Interviewer: The target is a bacterial DUF507 domain-containing protein: MSISEDRISHLAHRIYDRLWKDDLADFADERQALHCLKEGIASFFAVAGEVDAAVRRKLASYSQAKVPGSRDYEILYQKFYQEEMAKRKW

The starting minibinder is: SEEKRKKYRRIIRENSEEIEEIEEKLEKIEEEEEEEEEEEEELEELLEKLLIIYLENGIIGYRLGGGPDAIRLKKTLEEIKKILKRLIEKLFKQ

Where do they meet?

Designer: Binder helix 2 lies across the target's hydrophobic L11, I15, L19, F44 and F45, bordered by R7, R14 and R18. Helix 1 meets target D22 to L24, and helix 3 reaches target M1, Y81, M85 and W90. All structures and outcomes here are model predictions, untested by experiment. The best design so far is the parent, replaced only when beaten.

Interviewer: Which way does affinity move with E39K and L51F?

Designer: Downward, in the prediction, with no reliable pose. Binder E39 has no steady contact, while L51 rests against target F44 and F45. A ring may crowd them, but neither replacement is isolated.

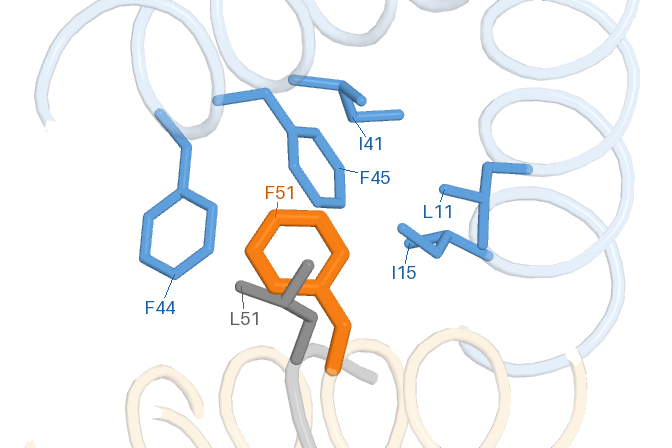
L51F near target F44 and F45, with the old side chain gray, the new orange and target residues blue. These views use one predicted model apiece and draw its polar contacts as dashes; only those that persist from model to model count as bonds in the text.

Interviewer: Do L55A and E89G reduce affinity?

Designer: No, predicted affinity rises, and this design becomes the parent. Alanine still touches target I15. Glycine gives up packing on target Q78 and Y81 and hydrogen-bonds to Q78 through its backbone. Either could be responsible.

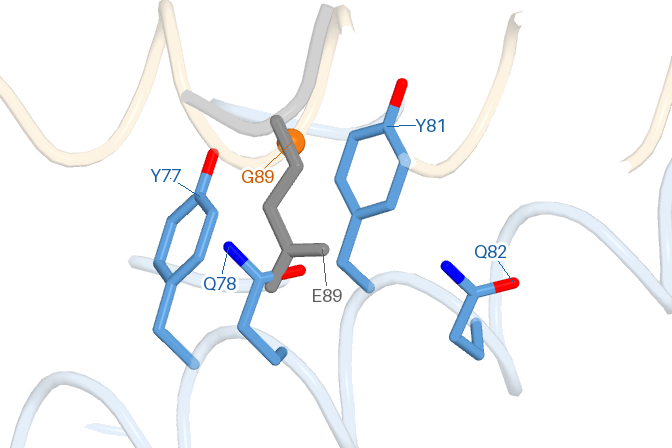
E89G beside target Q78 and Y81.

Interviewer: Should we expect improvement from L47E and E48Y?

Designer: No, expect a steep decline and an uncertain pose. The pair puts a charge where leucine covers target F45 and removes the acid paired with target R14. Both plausibly hurt.

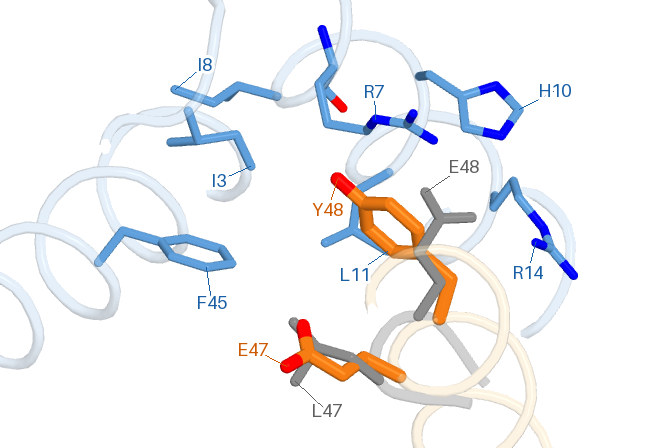
L47E and E48Y overlaid on the parent's pose, near target R14 and F45.

Interviewer: Where do E56W and F92T take affinity?

Designer: Far down, the model says, and it cannot place the binder confidently. Binder E56's salt bridge to target R18 goes, as does the ring lying against target M1, A48, D52 and Y77.

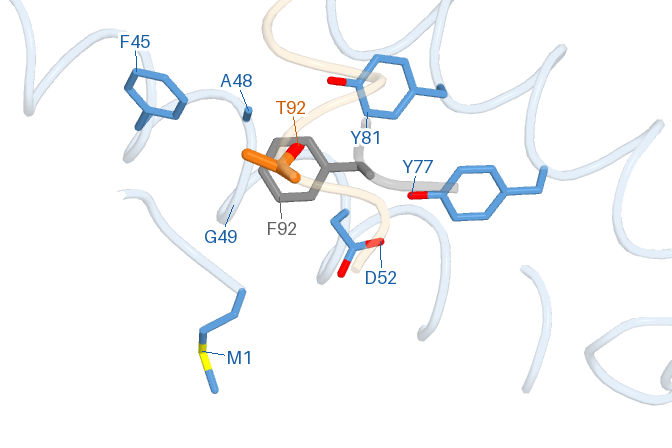
F92T among target M1, A48, D52 and Y77.

Interviewer: Does G89P weaken binding?

Designer: No, predicted affinity holds about steady, so the parent stays. Proline trades the backbone bond to target Q78 for packing on Y77 and Y81, while helix 2 loses contacts with target R7, I15 and F45. Gains and losses may cancel.

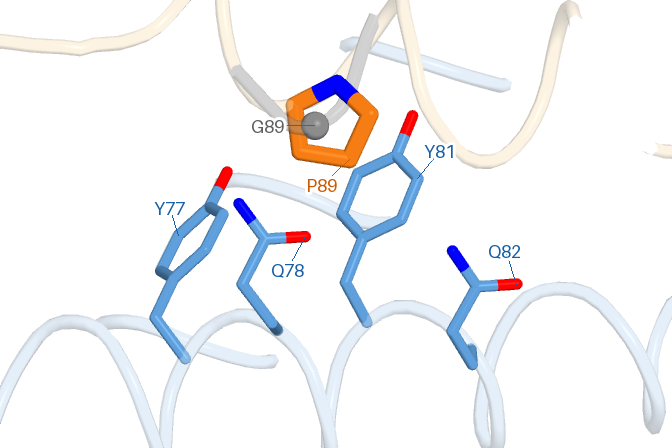
G89P beside target Y77, Q78 and Y81.

Interviewer: Would K85E improve the binder?

Designer: Yes, a large gain is expected, making this the parent. Glutamate keeps lysine's packing on target M85 and W90, adds A86 and hydrogen-bonds to W90, which binder Y54 now touches too. A carboxylate can accept a bond from tryptophan's ring NH, a plausible explanation.

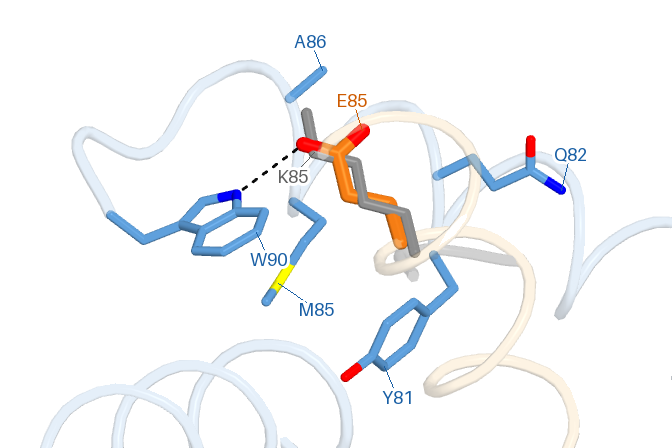
K85E beside target M85, A86 and W90.

Interviewer: Which way does I59R move affinity?

Designer: Sharply downward in the model, with no dependable pose. Isoleucine sits against target L19, and that hydrophobic contact probably cannot accommodate a long, charged side chain.

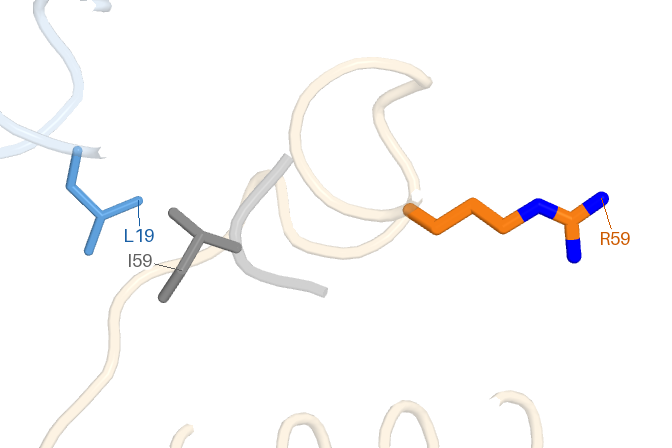
I59R overlaid on the parent's pose, beside target L19.

Interviewer: Do I88V and K93L cost affinity?

Designer: Yes, predicted affinity falls greatly. Valine keeps target F45 and gains M1 but loses F44 and Y81. Leucine keeps target E74, without lysine's complementary charge, and loses Y77. Binder L47 and L51 also leave target F45, so the damage may be spread out.

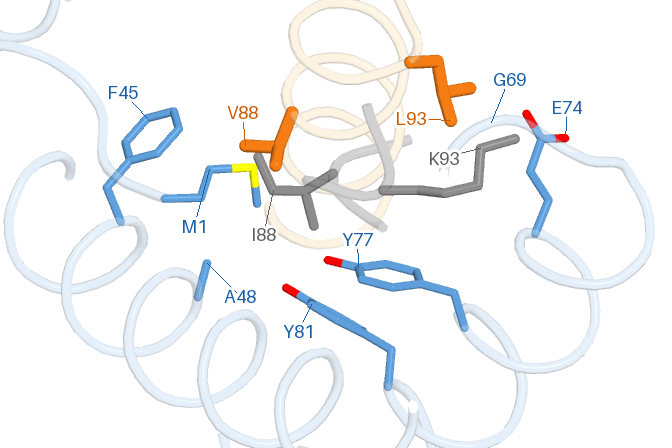
I88V and K93L near target F45, E74, Y77 and Y81.

Interviewer: Should E85D help?

Designer: No, expect a large decline. Aspartate touches target Y81 and M85 but loses A86 and W90, hydrogen bond included. It has the same charge but is one carbon shorter, so reach apparently matters.

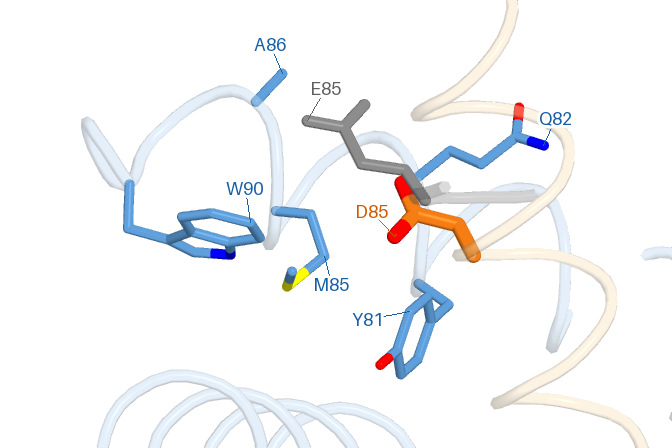
E85D near target Y81, M85 and W90.

Interviewer: Where does affinity go with E56Y and F92D?

Designer: Far lower, as computed. Tyrosine hydrogen-bonds to target D22 and the R18 backbone but forfeits the R18 salt bridge. Aspartate loses target A48 and G49 and puts negative charge beside D52, which probably repels it.

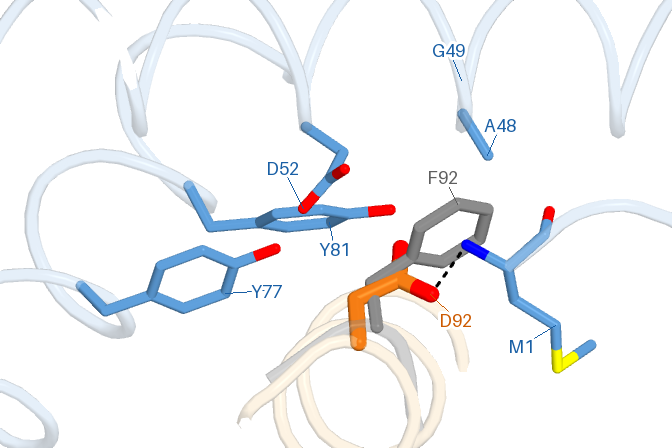
F92D near target A48, G49 and D52.

Interviewer: Do I11V and I52L reduce affinity?

Designer: Yes, predicted affinity drops steeply. Valine still touches target D22. Leucine retains target R14, I15 and R18 but loses L11, as does binder L51. Isoleucine's branching may fit better at 52, though the pairing prevents certainty.

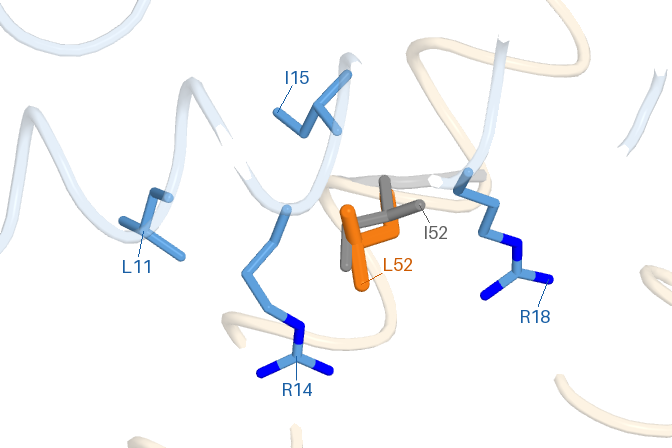
I52L among target L11, R14, I15 and R18.

Interviewer: Can we expect a gain from E56K and K81R?

Designer: No, expect a substantial loss. Binder R81 keeps lysine's contacts with target W90. K56 forms a salt bridge with target D22 but brings positive charge beside R18, which also loses its bonds to binder N15 and E18. Satisfying R18 seems more important than satisfying D22.

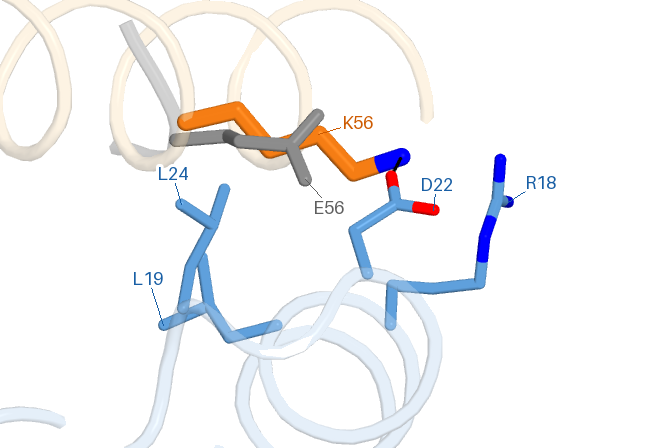
E56K near target R18 and D22.

Interviewer: Which direction does R86E send affinity?

Designer: Steeply down, by prediction. The arginine packs against target Q82, with its backbone bonded to Q78. Glutamate only grazes them, perhaps because it is shorter or oppositely charged.

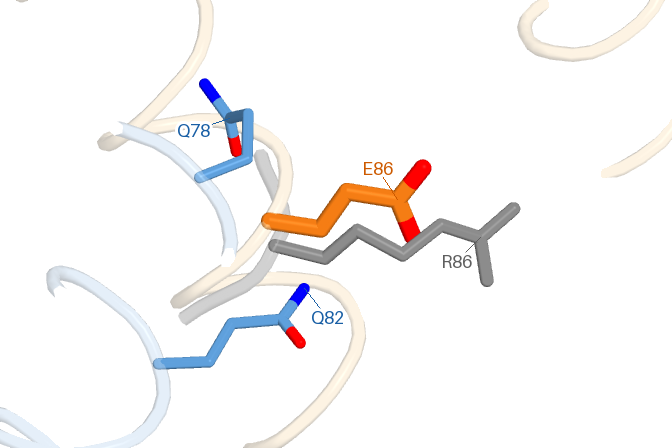
R86E near target Q78 and Q82.

Interviewer: Do E44M and I88A lower affinity?

Designer: No, modelled affinity increases, and this becomes the parent. Methionine packs against target M1, R7 and F45, while binder E41 takes over the R7 salt bridge. Alanine keeps only target Y81, and binder F92 now reaches F45. This repacking may explain the gain, but neither replacement earns credit alone.

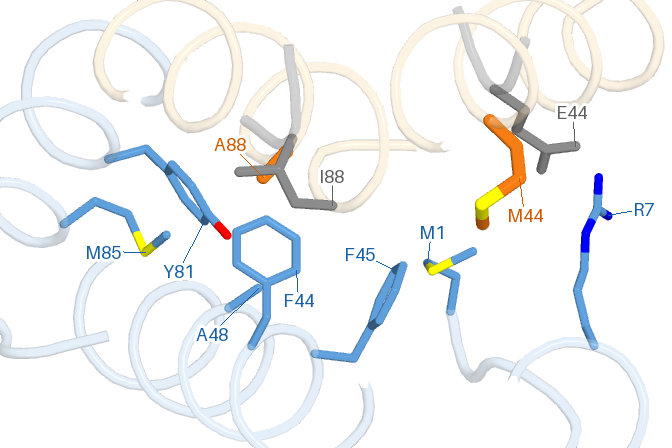
E44M and I88A near target M1, R7, F45 and Y81.

Interviewer: Would R86K and F92Q be an improvement?

Designer: No, expect a major decline. Lysine keeps arginine's charge but makes no steady contact. Glutamine bonds to the target's A48 backbone and still touches D52, yet loses M1, F45 and G49, suggesting that a hydrogen bond poorly replaces the ring's packing.

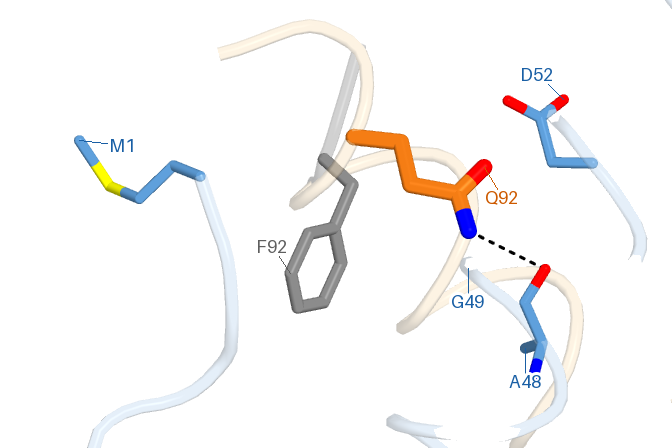
F92Q near target M1, A48, G49 and D52, with the old binder overlaid on the new pose.

Interviewer: How does affinity shift with I52W and R63I?

Designer: Far downward in the prediction, leaving the pose unresolved. Tryptophan may be too bulky between target L11, R14, I15 and R18. Isoleucine at 63 cannot reproduce arginine's bonds to target D26 and the L24 backbone.

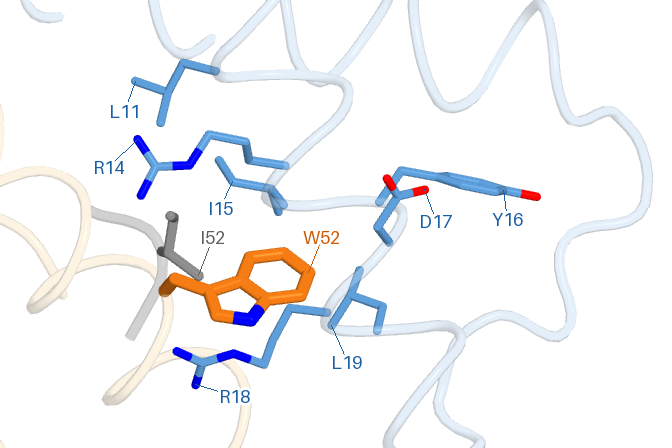
I52W overlaid on the parent's pose, among target L11, R14, I15 and R18.

Interviewer: Do N15G and R86Q weaken binding?

Designer: Yes, predicted affinity decreases. Glycine loses the hydrogen bond to target R18, and glutamine loses hold of target Q78 and Q82. Either loss could matter.

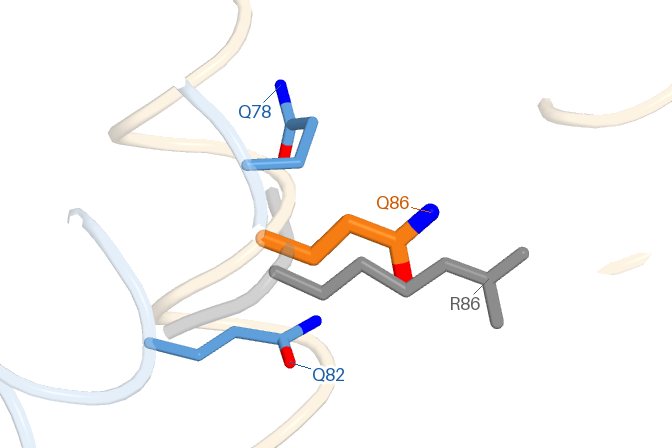
R86Q near target Q78 and Q82.

Interviewer: Should we expect better from E48R and I53L?

Designer: No, expect a severe decline, without a trustworthy pose. Binder I53 only brushes target R18, whereas E48 forms salt bridges with target R7 and R14. Placing another arginine there is the likelier problem.

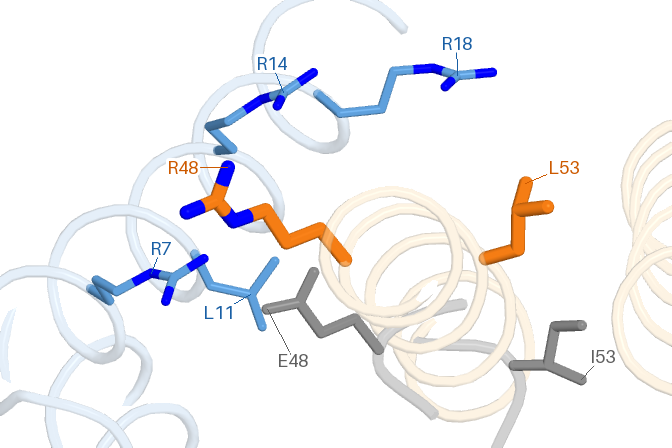
E48R and I53L overlaid on the parent's pose, near target R7, R14 and R18.

Interviewer: Which design is best overall?

Designer: The one carrying E44M, L55A, K85E, I88A and E89G, predicted to be far better than the start, with a confidently modelled interface: SEEKRKKYRRIIRENSEEIEEIEEKLEKIEEEEEEEEEEEEELMELLEKLLIIYAENGIIGYRLGGGPDAIRLKKTLEEIKKILERLAGKLFKQ

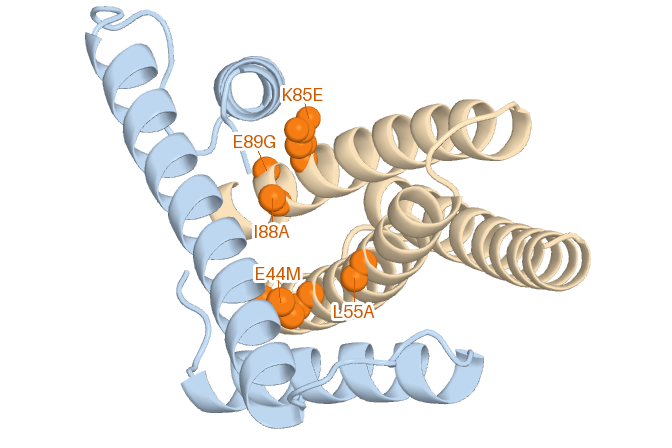
The final complex, target pale blue and binder pale orange, with side chains changed from the start as orange spheres.

Interviewer: What does this target want from a binder?

Designer: The predictions favor hydrophobic side chains at binder positions 44, 47, 51, 52 and 59, covering target L11, I15, L19, F44 and F45, plus phenylalanine at 92 against target M1 and A48. Around these, they favor glutamates at 48 and 56 facing the target's arginines, and arginine at 63 for target D26. Small residues are accommodated at 55, 88 and 89.

Single replacements give the clearest guidance: glutamate over lysine or aspartate at 85 for target W90, isoleucine over arginine at 59, and arginine over glutamate at 86. Paired replacements more tentatively advise against bulky rings in helix 2's contact face, positive charge facing target arginines, and polar substitutes for binder L47 or F92.